A minibinder against a DUF1794 domain-containing protein

The starting design is a 94-residue minibinder that lays a loop and its flanking helices against a DUF1794 domain-containing protein from Chitinophagaceae. All structures and changes in binding described here are computed, not measured.

Target: MKMSVLKPALIGIGLCISGALQAQQSTVKSAPWEKYAFLIGDWVGEGNGQPGQGTGYFSIRPDLDARILVRKNHTEYPATPKKAAFTHDDLMIIYADRPGELSKAIYMDNEDHTIHYTITFSDDQKTIVFTSTATEGGPAFRLSYTQLDAATLTLKFEIAPPGNPVVFNPYLEGKVHRKK

Starting design: MPLIASLRKFLDVKSKEEAQRLKDEFREDFPEFFIVPESASSNDPTRLTAAFFTSAANRLLGEDYKTPEEFERALAEFKRQVREYLAELERLER

Computed backbone of the complex, before any changes:
Amino acid sequence: MKMSVLKPALIGIGLCISGALQAQQSTVKSAPWEKYAFLIGDWVGEGNGQPGQGTGYFSIRPDLDARILVRKNHTEYPATPKKAAFTHDDLMIIYADRPGELSKAIYMDNEDHTIHYTITFSDDQKTIVFTSTATEGGPAFRLSYTQLDAATLTLKFEIAPPGNPVVFNPYLEGKVHRKK
Amino acid sequence: MPLIASLRKFLDVKSKEEAQRLKDEFREDFPEFFIVPESASSNDPTRLTAAFFTSAANRLLGEDYKTPEEFERALAEFKRQVREYLAELERLER
């Protein structure tokens, strides 16, 4: 895999914190997305131009007065001798069933897929793992984001066939860089 | 069916290097099976079976084997899975 090395963009996650700086340093409440902070921003992935490699970008931003996060993802796949060019778009909402830490996600795309995830965190809090619930003898999916540095994530997408035990196998891996 | 013919080649693989070359060829011939992670959740059973094959090949190729016997066991299990996927693809063709 060839990765373009991008310098870290100093696009601070500038939450508009009006008028609360002094008090919040002494009594700051955790935002429901606090453990997701390294994911917030605009991200650019690079396909290498090989068949089956797309190019794309996604954003993750707070919404609904910081009660959820929304991921919007756009990927373009160039034409190959066997297949016309096409575009993949998806949307994922990261939420909680009740007030508190965000713990679930729902994914939808322009290919009629819907995936329900539960979310877990690594002990060092540098990896966030989205694990689908198995449905009706279907596969399970696991999406992981790992922070490599302030401007770089790795992504890992895994698939598990129906079975007992459930065994996740690697399907796709890649790196994304924070847009300046 | 070109997909079935391509998977059958993996039944004769004897080394990790040979499996990698065949996977590279498979990716070139069927780029649509490497497009988006979530396409594996498709309602199309052929695409789903190809995704299972791709992930099984990734597992075989991504592991470090300490002994030749470990690799031979992984390769045998991989070939068992390939036969299962071939049977499914042949059933779907009917």

The binder's third helix and the loop after it, including Val36 to Ser41, lie across the target's strands. Its fourth helix runs past target Pro139, Ile159 and Asn169 to Tyr171. Each step mutates the current lead, initially this design, and is compared with it.

Q: With Glu32 to Asp and Phe52 to Lys, is the predicted binder stronger or weaker?

A: Much weaker. No reliable pose emerges. Glu32 had touched target Lys83, while Phe52, in the fourth helix, lay against target Pro139, Ile159, Pro161 and Pro162. A charge probably suits that nonpolar patch poorly.

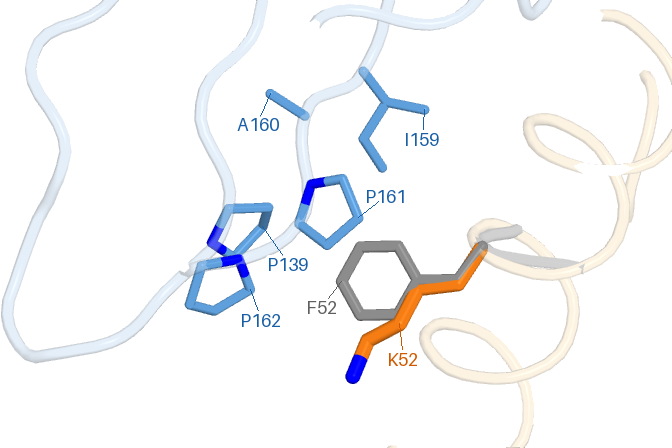
Phe52 to Lys overlaid on the earlier pose near target Pro139 and Pro161, with the old side chain gray, the new orange and target residues blue. Throughout, dashed lines are the polar contacts of just the one model drawn; a bond that most other predictions lack is treated as absent in the text.

Q: Do Pro31 to Leu and Leu48 to Lys weaken predicted binding?

A: Yes, they do. The pose shifts, and position 31 in the third helix trades target Pro51 and Thr80 for Gly52. Lys48 loses leucine's contact with target Pro139, again suggesting that this patch prefers nonpolar partners.

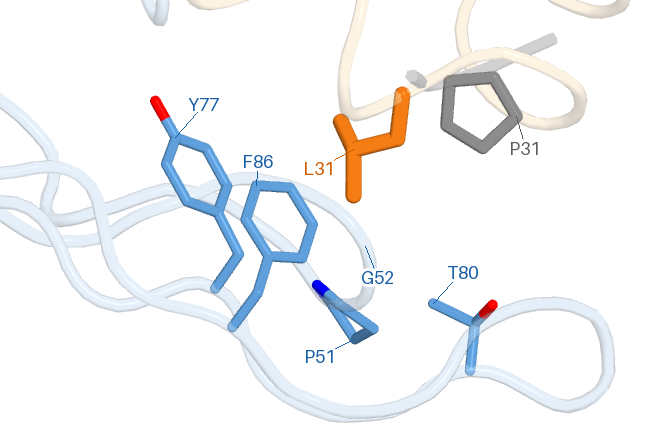
Pro31 to Leu near target Pro51, Gly52 and Thr80.

Q: Which better describes the modelled variant with Phe33 to Leu, Ser39 to Asp and Phe52 to Val: stronger or weaker?

A: Weaker, and its placement is uncertain. Phe33 had a backbone hydrogen bond to target Tyr171, and the loop's Ser39 only grazed the target. Valine may be too short to replace the ring at 52.

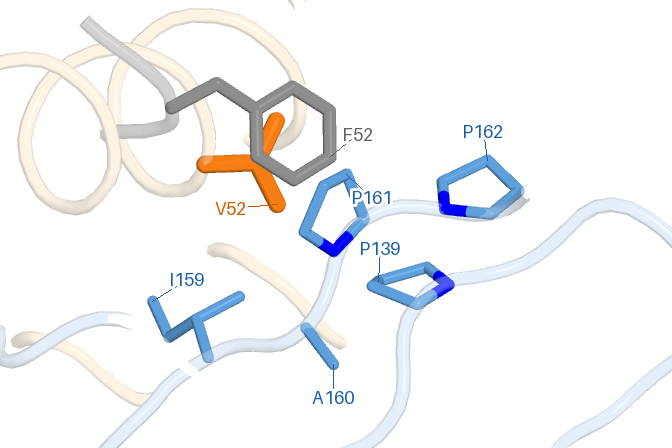
Phe52 to Val with target Pro139, Ile159, Pro161 and Pro162.

Q: Determine whether predicted binding rises after Ile35 to Thr, Ala40 to Trp and Ser55 to Thr.

A: No, it falls. Thr35, in the third helix, still touches target Tyr77 but loses the backbone hydrogen bond to it and the contact with Phe86. Trp40 and Thr55 both reach more of the target around Ile159 and Tyr171, so added contact alone is not enough.

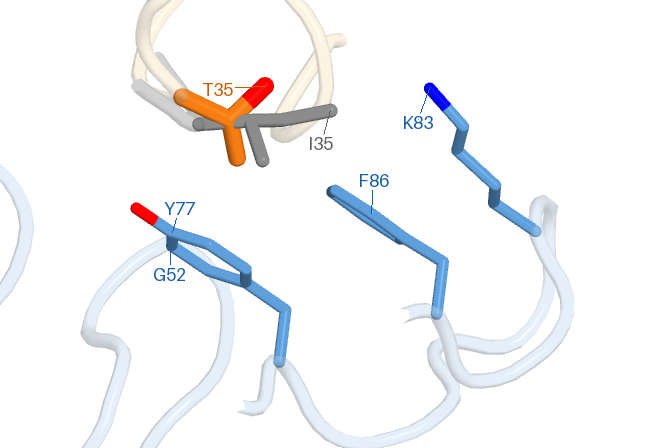
Ile35 to Thr near target Tyr77 and Phe86.

Q: Would Glu32 to Asn, Pro37 to Glu and Ala51 to Ile hurt the modelled grip?

A: Yes, severely, leaving no dependable pose. Glu32 had met target Lys83, and Ala51 target Tyr171. The loop's Pro37 had rested on target Phe157 and Leu172, an oily surface likely to disfavor glutamate.

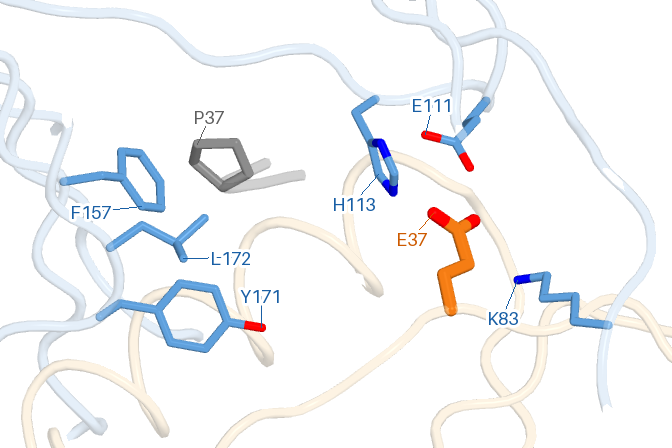
Pro37 to Glu overlaid on the earlier pose near target Phe157 and Leu172.

Q: Do Glu38 to Gln and Phe52 to Val leave predicted binding unchanged?

A: No, it goes down. Gln38 removes a negative charge near target Asp90 and swaps target Phe157 for Ile115. Val52 keeps only target Pro161 from the patch phenylalanine covered, which may outweigh any electrostatic relief.

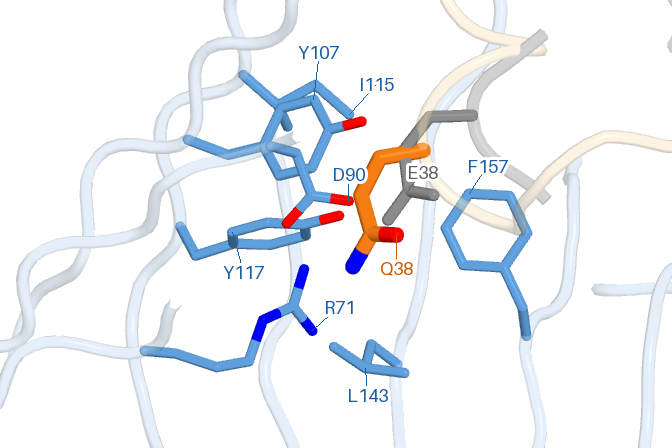
Glu38 to Gln near target Asp90, Tyr107 and Ile115.

Q: Would you expect stronger or weaker binding from Ala40 to Tyr, Phe52 to Trp and Asn58 to Phe?

A: Far weaker, with no trustworthy pose. Two residues that touched target Ile159 grow larger and may crowd it. Phenylalanine also cannot reproduce the hydrogen bonds from Asn58, in the fourth helix, to the backbone of target Pro170 and Tyr171.

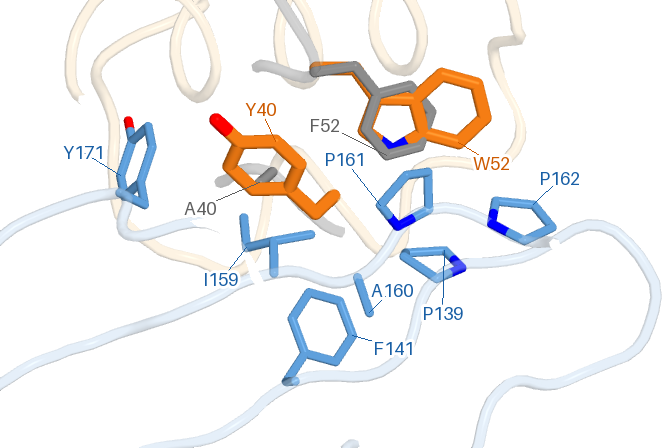
Phe52 to Trp and Ala40 to Tyr around target Ile159.

Q: Do Ser41 to Ala, Phe52 to Tyr and Ser55 to Gly weaken predicted binding?

A: No, they strengthen it greatly, and this variant becomes the current lead. Ala41 adds target Ile115 to serine's contacts with His113 and Phe141. Tyr52 covers the same patch as phenylalanine, while Gly55 only brushes target Asn169. Less bulk may let the helix settle, though the three effects cannot be separated.

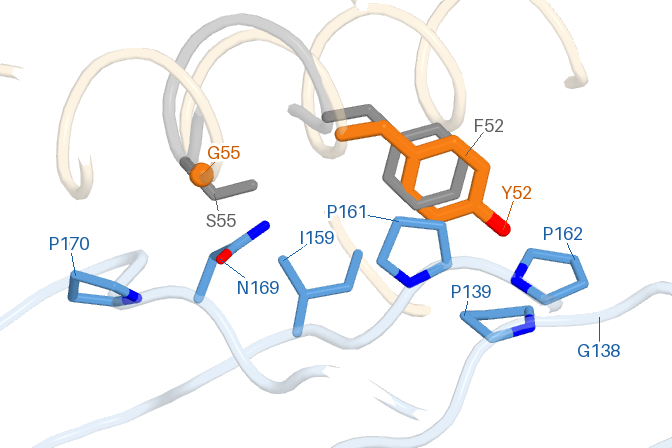
Phe52 to Tyr and Ser55 to Gly near target Pro139, Ile159 and Asn169.

Q: With Ile35 to Glu and Val36 to Phe, is the modelled binder stronger or weaker than the current lead?

A: Stronger, and both mutations carry forward. Glu35 forms a salt bridge with target Lys83 and touches Phe86. Phe36 retains valine's contacts with target Tyr77 and His88 and reaches Glu111. Both make backbone hydrogen bonds to target Tyr77. Charge pairing and broader packing plausibly contribute.

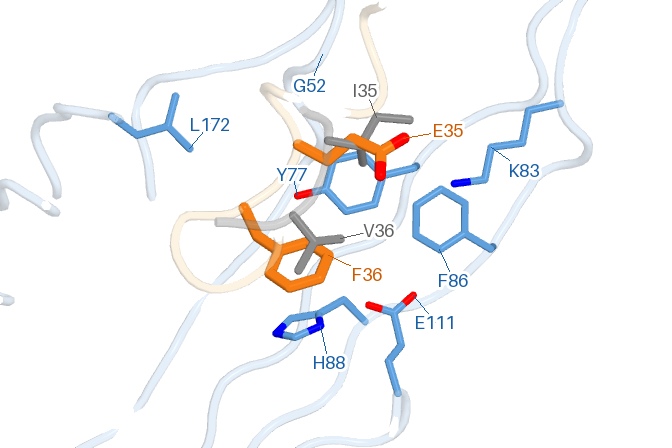
Val36 to Phe and Ile35 to Glu near target Tyr77, Lys83 and His88.

Q: Determine whether computed binding rises after Asp29 to Tyr and Gly55 to Gln.

A: No, it falls sharply. Position 29, in the second helix, loses its backbone hydrogen bond to target Lys82. Gln55 bonds to the backbone of target Ile159 and Asn169, but the pose shifts and the Glu35 salt bridge breaks. As with threonine, there may be too little room at 55.

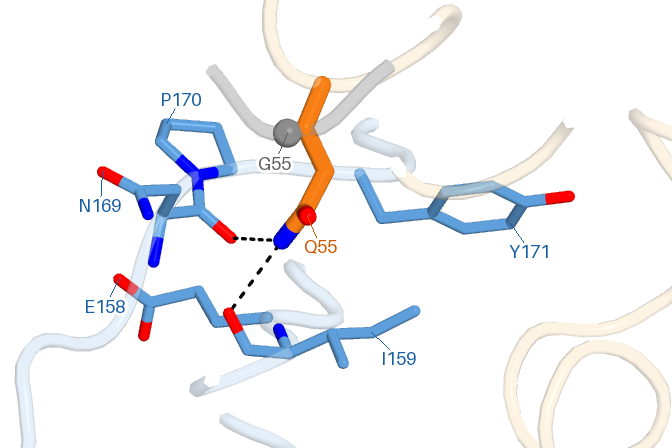
Gly55 to Gln near target Ile159, Asn169 and Tyr171.

Q: Would Arg27 to Leu and Tyr52 to Trp hurt the predicted grip?

A: Yes, badly. Leu27, in the second helix, cannot make arginine's hydrogen bond to the backbone of target Pro51. Trp52 keeps target Pro161 and Pro162 but loses Pro139 and Ile159, suggesting that the double ring fits less well.

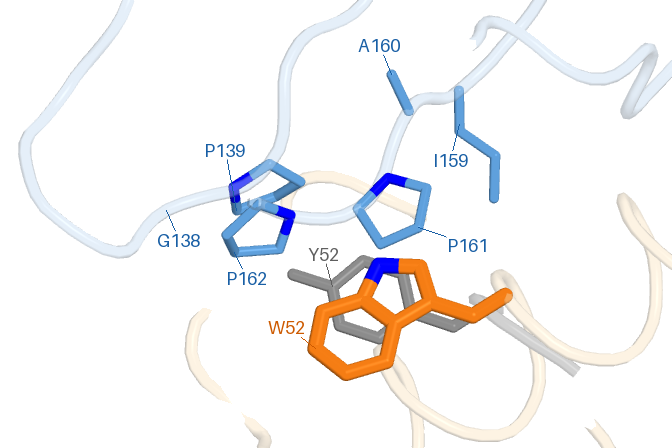
Tyr52 to Trp with target Pro139, Ile159, Pro161 and Pro162.

Q: Do Pro37 to Leu and Leu48 to Phe leave modelled binding unchanged?

A: No, it drops steeply. Leu37 only skims target Phe157 and Leu172, where proline sat snugly, while Phe48 keeps target Pro139 and adds Gly138. Since glutamate at 37 also fared poorly, proline's shape and rigidity may matter beyond its being nonpolar.

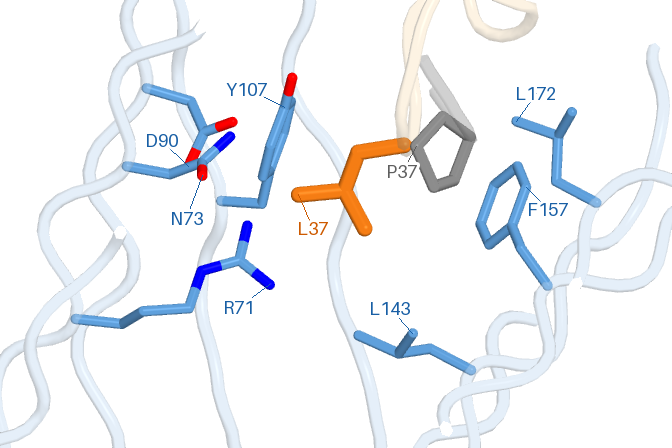
Pro37 to Leu near target Phe157 and Leu172.

Q: If Arg27 to Met and Ala40 to Lys are made, is the predicted result stronger or weaker?

A: Weaker. Met27 touches target Gln50 but gives up the hydrogen bond to Pro51. Lys40 leaves target Tyr171 for a salt bridge with Glu111, which also puts it near the target's positive Lys83. The binder's Phe36 loses contacts too, perhaps displaced by the longer side chain.

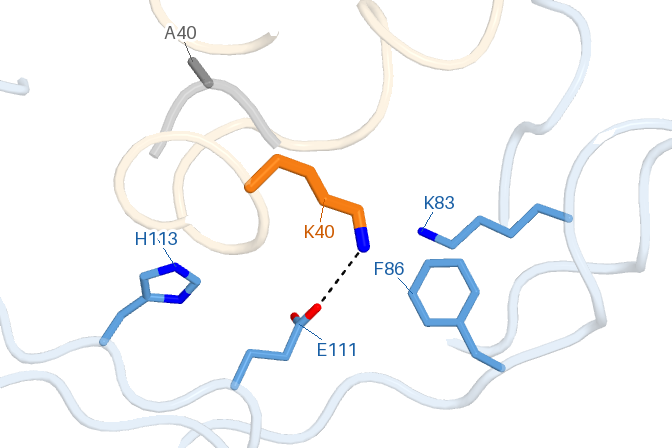
Ala40 to Lys near target Lys83 and Glu111, with the old binder overlaid on the new pose.

Q: Do Phe33 to Asp, Glu38 to Gly and Tyr52 to Phe weaken computed binding?

A: Yes, greatly. Positions 33 and 52 keep their contacts. Gly38 forfeits a salt bridge with target Arg71 and packing against Tyr107, Ile115 and Phe157. That is the most visible loss, although the missing ring at 33 or hydroxyl at 52 could also matter.

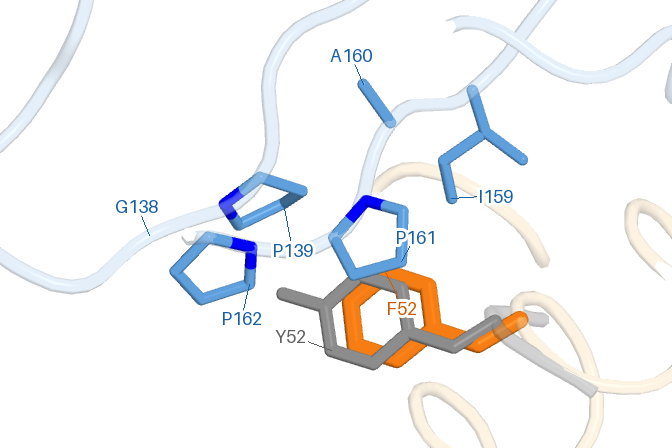
Tyr52 to Phe with target Pro139, Ile159, Pro161 and Pro162.

Q: Which better describes the prediction for Phe33 to Tyr and Thr54 to Ile: a stronger binder or a weaker one?

A: A much stronger one, which becomes the current lead. Tyr33 keeps the backbone hydrogen bond to target Tyr171, and Ile54, in the fourth helix, touches that residue as threonine did. The binder's Pro37 now reaches it too, and Arg47 hydrogen-bonds to it, though Glu38 loses its salt bridge. A more nonpolar enclosure for the ring may help, but the contacts only partly explain the gain.

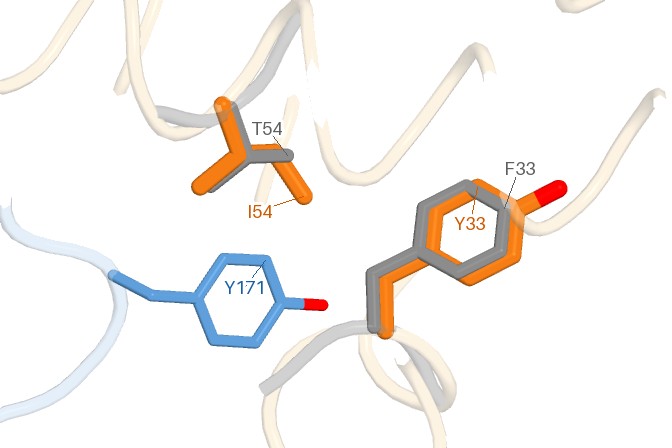
Thr54 to Ile and Phe33 to Tyr beside target Tyr171.

Q: Determine whether predicted binding rises after Phe30 to Leu and Ala51 to Ile.

A: No, it falls a long way. Position 30, in a loop, has little target contact either way. Ile51, in the fourth helix, adds target Ile159, but the binder's Arg47 loses its bond to target Tyr171. Both variants with isoleucine here fare badly, hinting at crowding.

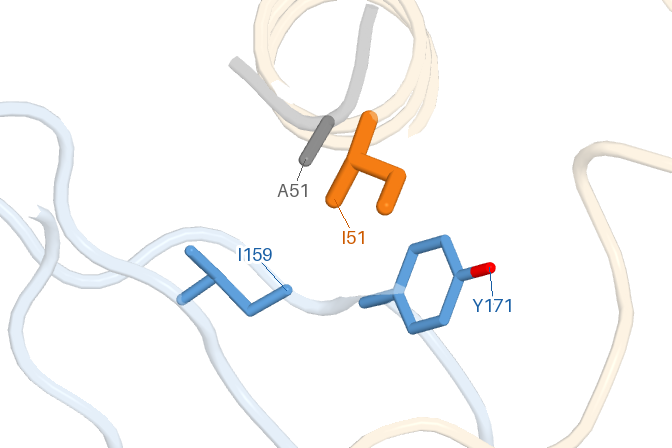
Ala51 to Ile near target Ile159 and Tyr171.

Q: Would Glu35 to Met, Glu38 to Trp and Asn58 to Leu hurt the modelled grip?

A: Yes, considerably. Met35 keeps its packing but loses the salt bridge with target Lys83. Trp38 abandons target Tyr107, Ile115 and Phe157 for Lys83, and Leu58 cannot hydrogen-bond to the target backbone. Nonpolar contact apparently fails to replace these interactions.

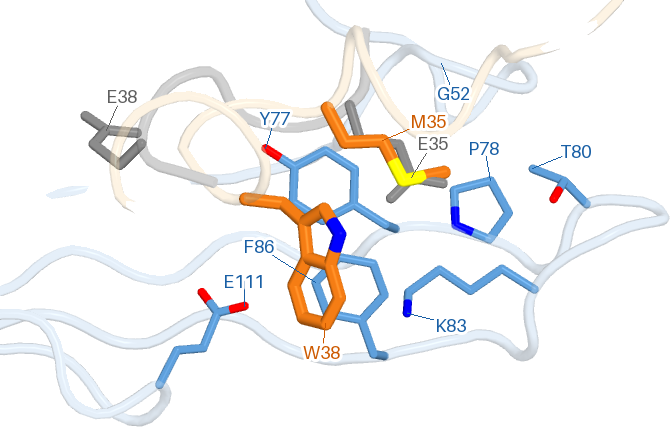
Glu38 to Trp and Glu35 to Met near target Tyr77 and Lys83, with the old binder overlaid on the new pose.

Q: Do Asp29 to Gln, Phe36 to Tyr and Glu38 to Leu leave predicted binding unchanged?

A: No, it goes down. Gln29 loses the backbone bond to target Lys82, and Tyr36 keeps target His88 but loses Glu111 and His113. Leu38 withdraws from target Tyr107, Ile115 and Phe157, suggesting that glutamate fits there despite the nearby negative charge of target Asp90.

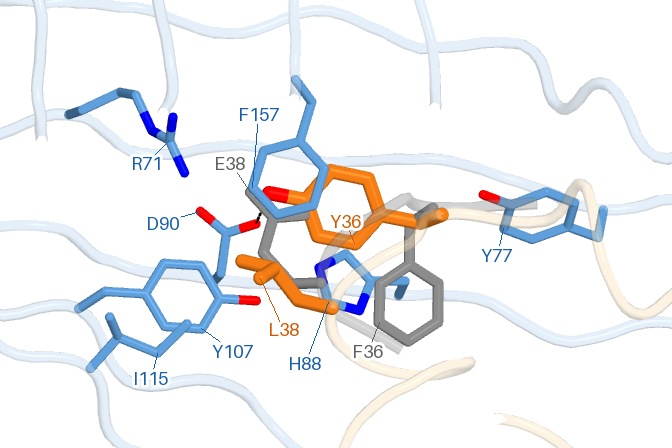
Phe36 to Tyr and Glu38 to Leu near target His88, Asp90 and Tyr107.

The best design carries Phe33 to Tyr, Ile35 to Glu, Val36 to Phe, Ser41 to Ala, Phe52 to Tyr, Thr54 to Ile and Ser55 to Gly. It is predicted to bind far better than the start, with a confidently modelled interface.

Final design: MPLIASLRKFLDVKSKEEAQRLKDEFREDFPEYFEFPESAASNDPTRLTAAYFIGAANRLLGEDYKTPEEFERALAEFKRQVREYLAELERLER

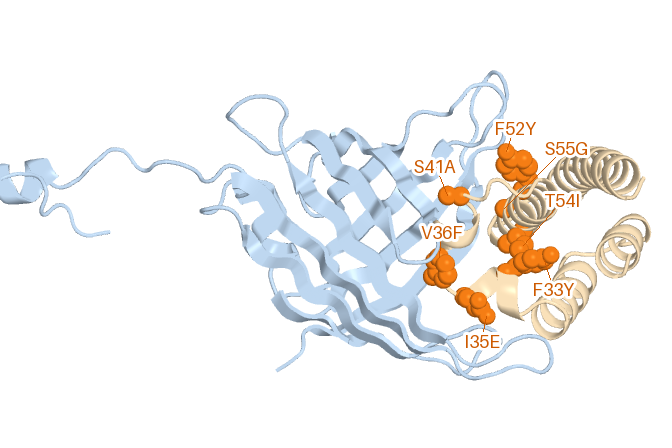
The whole final complex, with the target pale blue, the binder pale orange and side chains that differ from the start as orange spheres.

Because the mutations come in groups, each preference is an inference. Along the binder's fourth helix, the predictions favor Leu48 and a single aromatic ring, Tyr52, against the target's proline-rich patch. They favor surrounding target Tyr171 with Tyr33, Ile54 and Arg47, while keeping binder positions 40, 41, 51 and 55 small. Across the target's strands, they favor Glu35 paired with target Lys83, an aromatic Phe36, a rigid Pro37 and Glu38 reaching target Tyr107. At the edges, they favor keeping the hydrogen bonds made by the binder's Arg27, Asp29 and Asn58. They disfavor lysine against the proline patch, valine or tryptophan at 52, bulk at the small positions, and trading hydrogen bonds or salt bridges for nonpolar contact.